# Mutating a minibinder against a Bacteroidota dioxygenase-domain protein

Target sequence: MKRKDFLLKAGASVLMGPVAMVACKSDETLSPSSSSSSSSSSSSSSSSSTCKVGDTETDGPYPLYNKRDASITHADITEGKTGLPLNMVIAVKNVSANCALLPNARVDVWHCDKDGYYSGYTNTGYLGTQDNTAKTFCRGIATTDANGIAKFTTIYPGWYQGRVTHVHAQIYVNNVLKLTTQIAFPEDINTAVYNTDLYKAHGQNSTKNTTDSIIKDSLSNELASVTANASGGYDLNHTIFIAV

Starting binder sequence: MDELNEIFDEIFKFAMKFPEEERNKILFTINELQMIFQDEGLPEGFETEEELEEFRQEALEALKKLYEEAKKQ

Structure prediction before any mutation:
Amino acid sequence: MKRKDFLLKAGASVLMGPVAMVACKSDETLSPSSSSSSSSSSSSSSSSSTCKVGDTETDGPYPLYNKRDASITHADITEGKTGLPLNMVIAVKNVSANCALLPNARVDVWHCDKDGYYSGYTNTGYLGTQDNTAKTFCRGIATTDANGIAKFTTIYPGWYQGRVTHVHAQIYVNNVLKLTTQIAFPEDINTAVYNTDLYKAHGQNSTKNTTDSIIKDSLSNELASVTANASGGYDLNHTIFIAV
Amino acid sequence: MDELNEIFDEIFKFAMKFPEEERNKILFTINELQMIFQDEGLPEGFETEEELEEFRQEALEALKKLYEEAKKQ
Repeated sequence: MKRKDFLLKAGASVLMGPVAMVACKSDETLSPSSSSSSSSSSSSSSSSSTCKVGDTETDGPYPLYNKRDASITHADITEGKTGLPLNMVIAVKNVSANCALLPNARVDVWHCDKDGYYSGYTNTGYLGTQDNTAKTFCRGIATTDANGIAKFTTIYPGWYQGRVTHVHAQIYVNNVLKLTTQIAFPEDINTAVYNTDLYKAHGQNSTKNTTDSIIKDSLSNELASVTANASGGYDLNHTIFIAV
Repeated sequence: MDELNEIFDEIFKFAMKFPEEERNKILFTINELQMIFQDEGLPEGFETEEELEEFRQEALEALKKLYEEAKKQ
């Protein structure tokens, strides 16, 4: 569905829906049952070891294609943003070469800050609207080294309504886009981070890896290994599979 | 831009009063609309800048109606 067609459909149903819900409030006869149930299974599963191209995911509303240049071609993508340190180590493998590690692949990453806000845009969240249009924080471009590894120094992402904790990634080879994907985080780590002083003001994310409409059906190949490190931050390791 | 930002702020607060499914639909839609008002060039599905501007004006009218409803709450 094209973006325009989606917006026309969503405008008709979503913008009318809140008004209709208010109008129906006085006629509602159903008692809402308060259910506090959910067993959340935290998963510390390792990345998929299957030699198959990863699932394609949406690039979302914040891809910022217009500012993907030398200003974000760097490993340290924090730009002074506050958050728990996160070291990301991304391996790229080529399915067409029996999943050999692939050097000289371009890896683009982007994610929200600790409070759920993206750079490059005005965006709205629990702290109100922020104008980040002049900012590029938490966006980076790196090229895989001789071992097929790209590394980024960043902060642990926060969350925003409707999405589980994630990092966007795109892989280019010879300036041709090969995969748009998203990297998911273990839920026990998300829970721990969102209990820290830096993150707890936003609370815990009600959207989980198993309920996120984008991640839930592809988790086996999008879930990263994330472990606490001795420096008070986290180390992320993830392998992305493409076909060249 | 300041007026549009206040509209989005109030709609966000209003959306937070709804159950999660309805809330997420509202918030996803306004995230996409915020991008439409901000991005350079023509988004996919728009053929001319005139078509985009007509859409923006219609979207702004709808946002203002929702904003007025949100302020009543």

The target was an intradiol ring-cleavage dioxygenase domain-containing protein from Bacteroidota, possibly just one domain of it. The site combined a helical stretch near its N-terminus (Arg3 to Pro18) with strands and loops around Pro61, Tyr121 to Thr129, and Gln161. The 73-residue minibinder laid its second helix across this surface, flanked by its first and third.

All structures and binding outcomes here were computed, and none was measured. Residues belong to the binder unless marked as the target's.

## 1. p.Asp9Thr + p.Met35Asn + p.Glu44Pro

This candidate underperformed the starting design in silico and was not carried forward. Asp9 had hydrogen-bonded to target Thr129, Met35 had rested against target Arg3 and Pro61, and loop residue Glu44 had made little contact. The new complex could not be modelled reliably, but short, polar Asn35 plausibly gave up useful nonpolar packing.

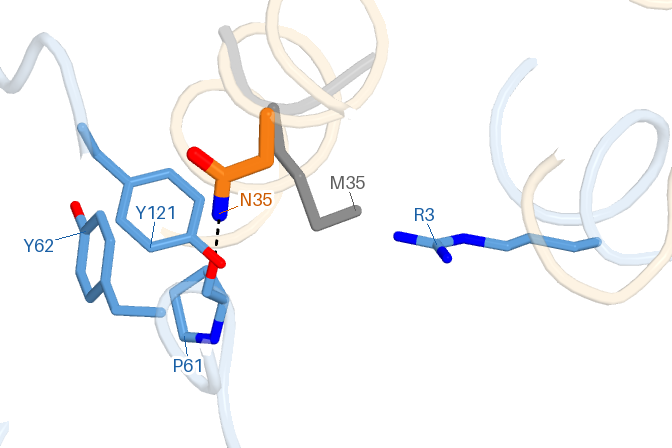
Binder mutation p.Met35Asn near target Arg3, Pro61, Tyr62 and Tyr121, with the old side chain gray, the new one orange and target residues blue. In every panel, a dashed line is a polar contact in that particular model; only those that persist from model to model count as bonds in the text.

## 2. p.Asn24Thr + p.Gln34Ser

Predicted affinity was far lower than for the starting design, which stayed in place. On helix 2, Asn24 had lain against target Gly162 and Gln34 had hydrogen-bonded to target Thr124. No dependable binding mode emerged. Serine may be too short for that bond, although Thr24 could also have contributed.

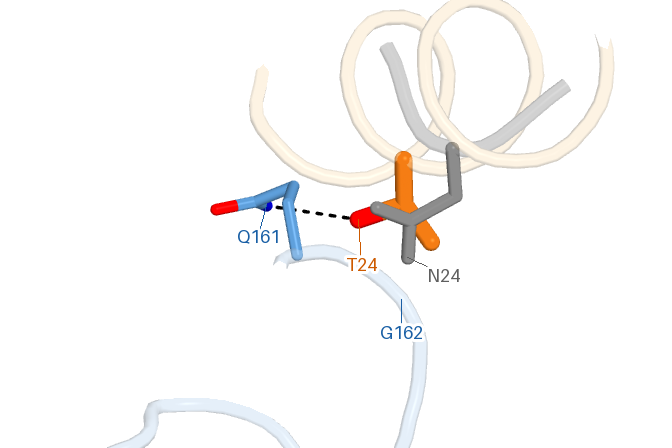
Binder mutation p.Asn24Thr beside target Gln161 and Gly162.

## 3. p.Leu27His + p.Gly45Glu

The pair performed on a par with the starting design in silico and was not kept. His27 touched target Gln161 as leucine had, while Glu45 gave a previously marginal loop position a salt bridge to target Arg3. Other contacts came and went, and the loss of Asp9's bond to the target Thr129 backbone may have offset the gains.

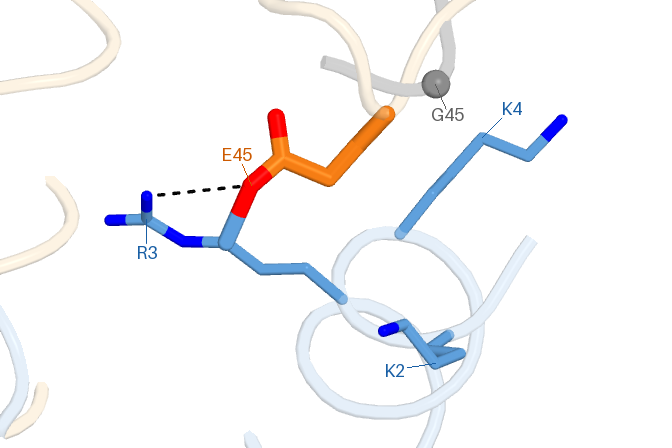
Binder mutation p.Gly45Glu beside target Lys2, Arg3 and Lys4.

## 4. p.Phe8Trp + p.Arg23Gln + p.Leu66Pro

These mutations were predicted to diminish binding sharply and were dropped. Phe8 had only grazed the target, whereas Arg23 had hydrogen-bonded to target Gln161 and Leu66 had leaned on target Pro18. The model gave no trustworthy placement. Proline lacks a backbone NH and may have disrupted helix 3, and Gln23 offered less reach than arginine.

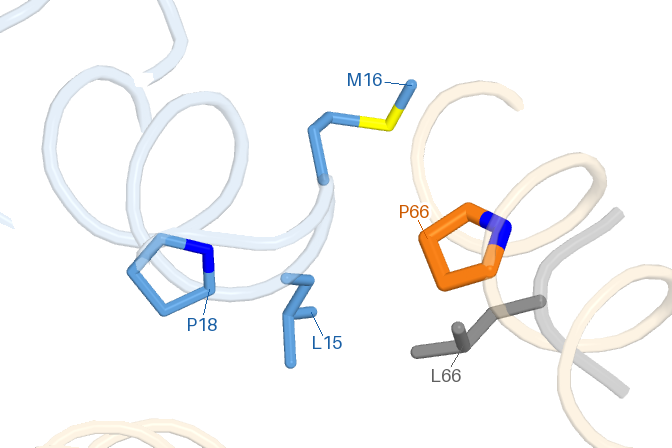
Binder mutation p.Leu66Pro near target Leu15, Met16 and Pro18.

## 5. p.Arg23Tyr + p.Glu32Asp

The candidate underperformed by a wide margin in silico, leaving the starting design ahead. Besides replacing Arg23, it shortened Glu32, which had formed a salt bridge with target Arg3 and touched target Leu7. Its contacts could not be assigned reliably. Aspartate keeps the charge but might not span the same gap.

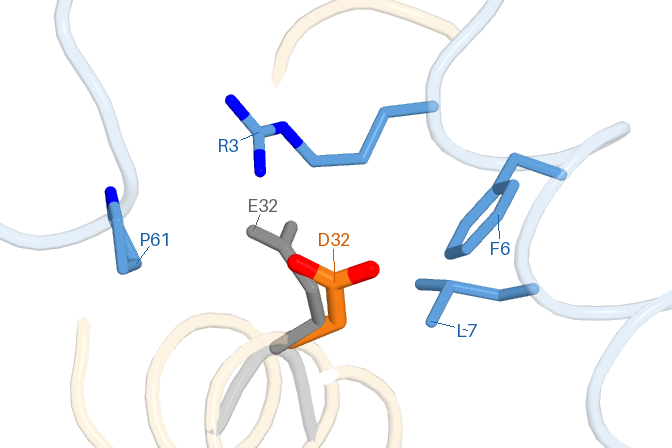
Binder mutation p.Glu32Asp, laid onto the earlier design's pose, with target Arg3, Phe6, Leu7 and Pro61.

## 6. p.Leu27Tyr + p.Asn31Leu

Predicted affinity was essentially unchanged, so the starting design was retained. Tyr27 kept leucine's contact with target Gln161, added target Tyr160 and hydrogen-bonded to the target Thr124 backbone. Leu31, like the asparagine before it, hardly reached the target. The binder shifted, and the extra contacts did not explain the level result.

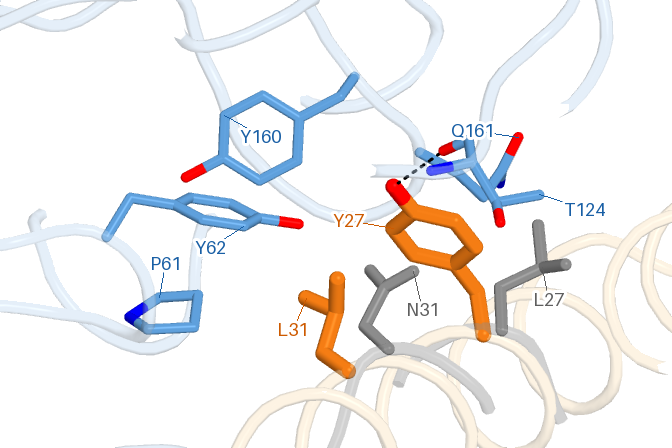
Binder mutations p.Leu27Tyr + p.Asn31Leu among target Pro61, Tyr62, Thr124, Tyr160 and Gln161.

## 7. p.Glu32Val + p.Gln34Thr

A steep fall in predicted affinity ruled this pair out, and no convincing complex was obtained. Valine cannot reproduce Glu32's salt bridge to target Arg3, and threonine has less reach toward target Thr124 than Gln34 had. Both are also β-branched, which may have weakened helix 2.

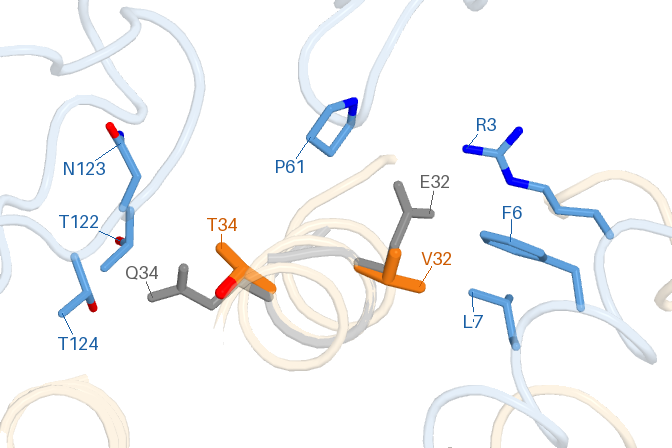
Binder mutations p.Glu32Val + p.Gln34Thr near target Arg3, Leu7, Asn123 and Thr124.

## 8. p.Gln38Val + p.Leu66Met

In silico, this candidate greatly underperformed the starting design and was set aside. Gln38 had lain against target Tyr121 and Thr122 and hydrogen-bonded to the latter's backbone, which valine's side chain cannot do. With the binder's position uncertain, it was unclear whether Met66 preserved leucine's contact with target Pro18.

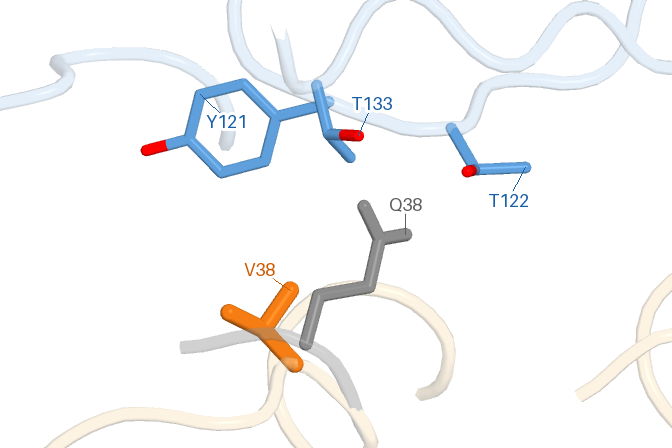
Binder mutation p.Gln38Val, laid onto the earlier design's pose, with target Tyr121, Thr122 and Thr133.

## 9. p.Asn31Phe + p.Met35Phe + p.Glu51Asp

This candidate outperformed the starting design in silico and became the best design so far. Phe31 packed against target Tyr160, which asparagine had only brushed. Phe35 kept methionine's contacts with target Arg3 and Pro61 and added target Pro63 and Tyr121. On helix 3, Asp51 preserved the salt bridge to target Lys4. Flat aromatic rings suit proline and tyrosine surfaces, so broader packing was a likely explanation, though no mutation was tested alone.

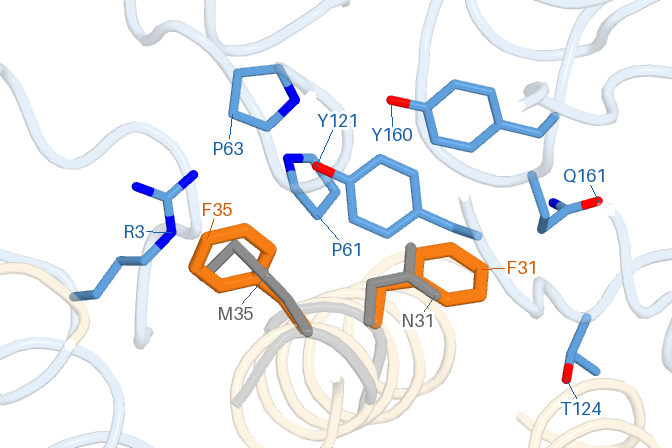
Binder mutations p.Asn31Phe + p.Met35Phe among target Arg3, Pro61, Pro63, Tyr121 and Tyr160.

## 10. p.Glu21Lys + p.Leu27Ala

The pair was predicted to boost binding over candidate 9, and both mutations were carried forward. Glu21 had lacked a steady partner, while Lys21 came just within reach of target Glu28, an opposite charge. Ala27 still touched target Gln161. Asn24 gained a hydrogen bond to that same residue and contact with target Gly162, perhaps helped by the smaller neighbour, though some contacts elsewhere were lost.

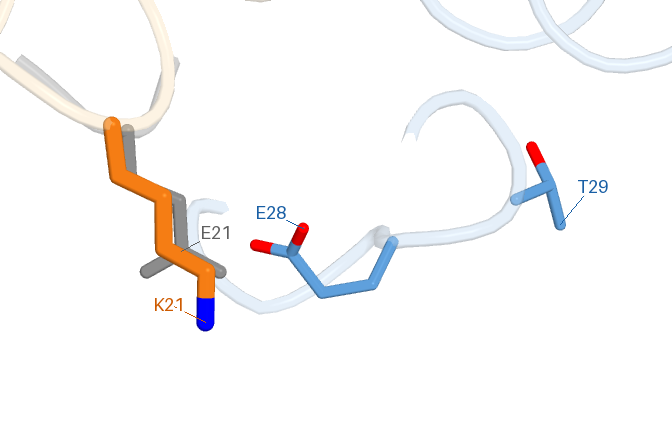
Binder mutation p.Glu21Lys near target Glu28 and Thr29.

## 11. p.Asp9Glu + p.Asp39Ala

Predicted affinity was higher than for candidate 10, making this the best design so far. On helix 1, Glu9 kept contact with target Gly128 and a hydrogen bond to target Thr129, but lost aspartate's bond to that residue's backbone. Neither Asp39 nor Ala39 had a lasting partner, although adjacent Glu40 gained a hydrogen bond to target Asn66. With several other contacts lost, the source of the gain remained unclear.

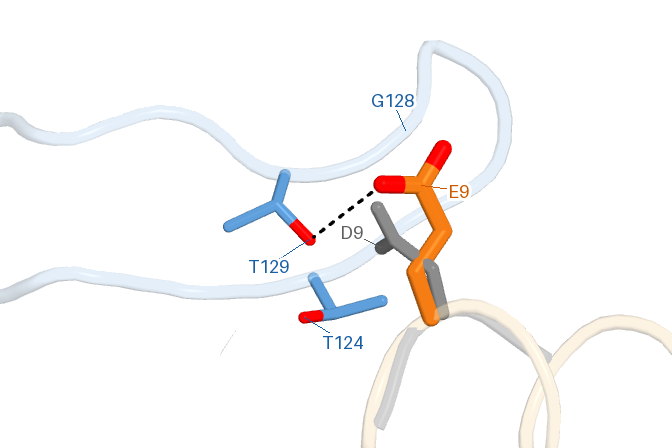
Binder mutation p.Asp9Glu beside target Thr124, Gly128 and Thr129.

## 12. p.Glu20Pro + p.Ile26Leu + p.Gln38Met

This trio heavily underperformed candidate 11 in silico and was discarded without yielding a reliable complex. Ile26 had no steady contact to lose. However, proline and methionine could not be expected to replace the hydrogen bonds from Glu20 to target Ser206 and from Gln38 to the target Thr122 backbone.

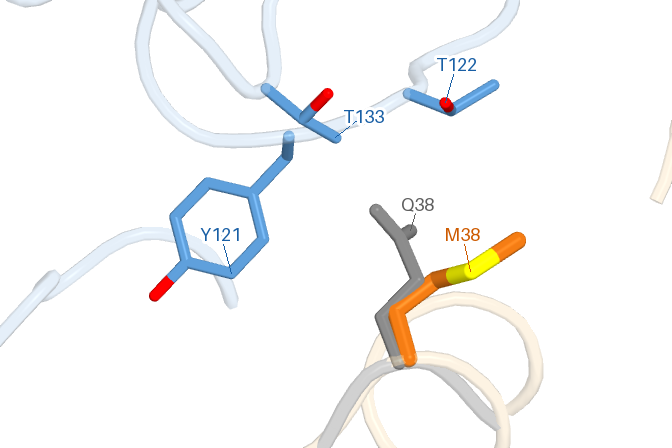
Binder mutation p.Gln38Met, laid onto the earlier design's pose, with target Tyr121, Thr122 and Thr133.

## 13. p.Lys21Glu + p.Phe31Ser

Binding was predicted to diminish greatly, so candidate 11 stayed ahead. Ser31 hydrogen-bonded to target Tyr62 but gave up the ring's packing against target Tyr160 and Gln161. Neither residue at position 21 held a steady contact. Losing the ring was therefore the likelier cause, although the charge reversal may have added to it.

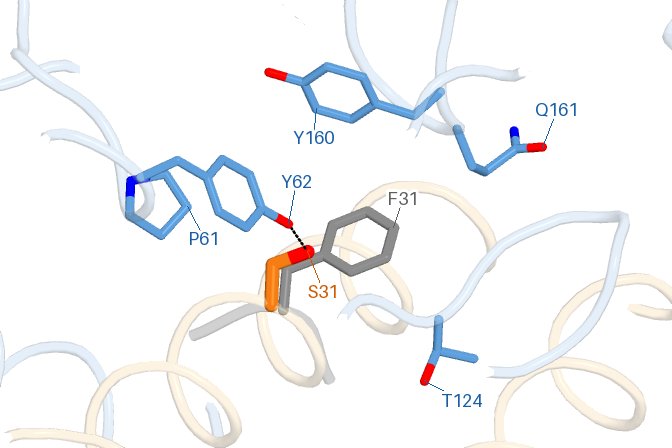
Binder mutation p.Phe31Ser among target Tyr62, Thr124, Tyr160 and Gln161.

## 14. p.Glu44Val + p.Leu66Val

Predicted affinity dropped far below that of candidate 11, and the pair was rejected. Glu44 had only skimmed target Lys2 and Arg3, and Leu66 target Pro18. Such light contacts did not explain why the complex could no longer be modelled with confidence. An effect on the binder's own fold was possible.

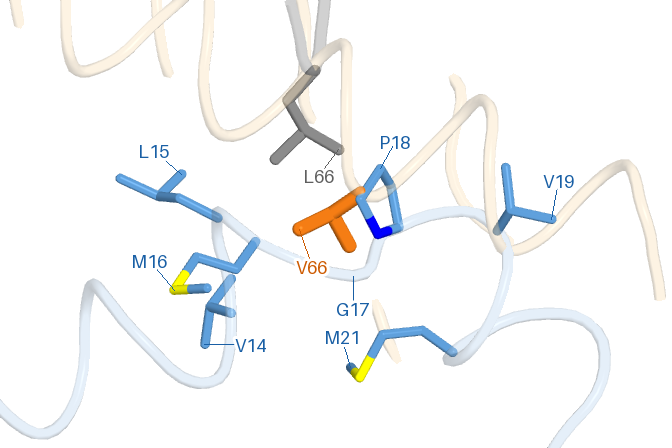
Binder mutation p.Leu66Val, laid onto the earlier design's pose, with target Val14, Leu15, Pro18 and Met21.

## 15. p.Pro19Ile + p.Thr29Phe + p.Phe46Asp

The candidate underperformed severely in silico and was not adopted. Pro19 had no regular partner, Thr29 had sat lightly against target Ala10, Gly11 and Val14, and loop residue Phe46 had covered target Lys4. No clear binding mode remained. Phe29 may have crowded the target helix, or Asp46 may have sacrificed needed packing despite its complementary charge.

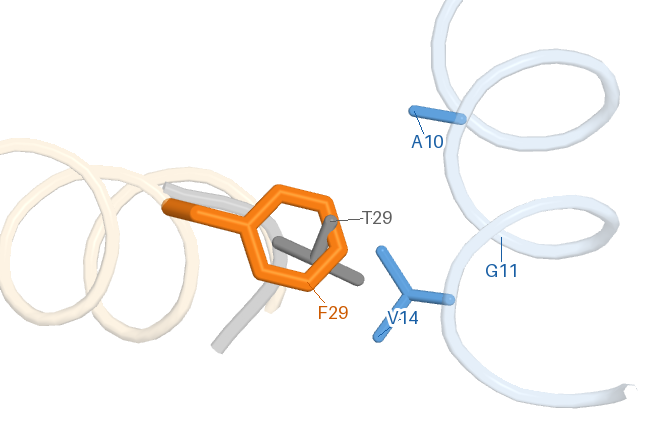
Binder mutation p.Thr29Phe, laid onto the earlier design's pose, with target Ala10, Gly11 and Val14.

## 16. p.Glu9His + p.Pro19Glu + p.Glu22Leu

Predicted affinity was lower, and candidate 11 remained the best design so far. His9 lost glutamate's hydrogen bond to target Thr129 and its packing against target Gly128, and the binder moved. Positions 19 and 22 had no steady contacts before or after, which suggested position 9 as the cause without isolating it.

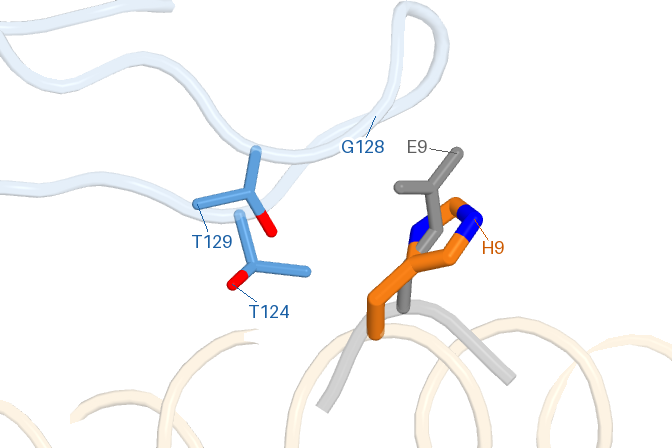
Binder mutation p.Glu9His beside target Thr124, Gly128 and Thr129.

## 17. p.Ile36Gln + p.Gln38Thr

These mutations were predicted to diminish binding substantially and were not kept. Ile36 had been only loosely in touch with target Arg3 and Leu7. The complex was too uncertain to read, but threonine, though polar, may have been too short to replace Gln38's bond to the target Thr122 backbone.

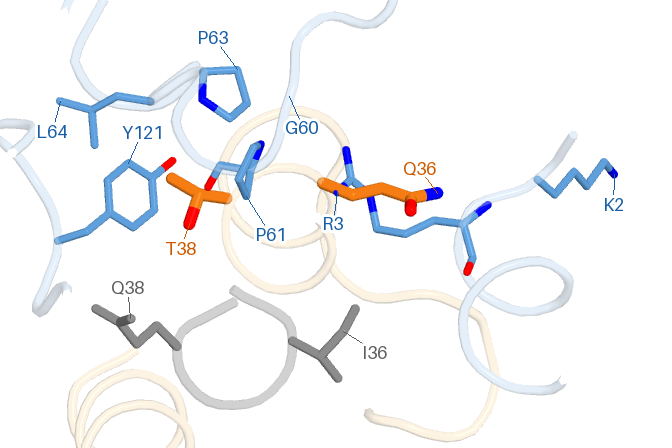
Binder mutations p.Ile36Gln + p.Gln38Thr, laid onto the earlier design's pose, with target Arg3, Pro61, Pro63 and Tyr121.

## The best design and what the target favors

Candidate 11 was best overall, with a confidently modelled interface and much higher predicted affinity than the starting design. It carried p.Asp9Glu + p.Glu21Lys + p.Leu27Ala + p.Asn31Phe + p.Met35Phe + p.Asp39Ala + p.Glu51Asp.

Final binder sequence: MDELNEIFEEIFKFAMKFPEKERNKIAFTIFELQFIFQAEGLPEGFETEEDLEEFRQEALEALKKLYEEAKKQ

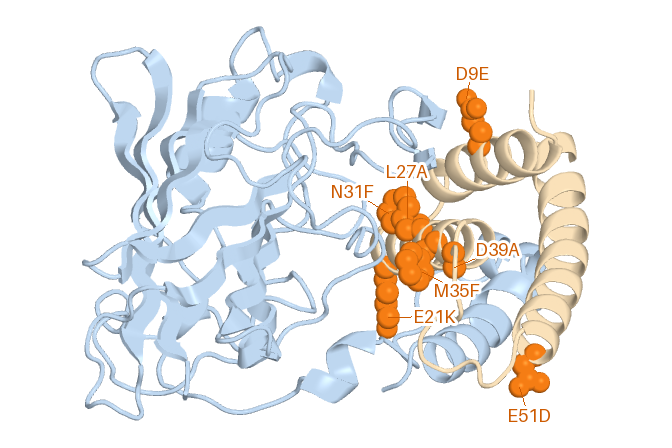
The whole final complex, with the target pale blue, the binder pale orange and side chains that differ from the start as orange spheres.

Mutations always came in groups, so individual preferences were inferences. The predictions favored aromatic rings at positions 31 and 35, against target Tyr160, Pro61, Pro63 and Tyr121. Around them, they favored long polar side chains: Glu32 for target Arg3, Gln34 for target Thr124, Gln38 for the target Thr122 backbone, and Arg23 for target Gln161. They also favored an acidic residue at position 9 for target Thr129, and retaining Asn24 near target Gln161 and Phe46 against target Lys4. Position 27 tolerated varied sizes, with alanine in the best design.

The predictions disfavored shortening the long polar residues, putting small polar residues in place of the rings, and introducing proline into helices. Every candidate that replaced Leu66 also fared poorly, despite its light contact. Extra hydrogen bonds or salt bridges did not ensure higher predicted affinity, and the favored design combined broad aromatic packing with polar side chains long enough to reach their partners.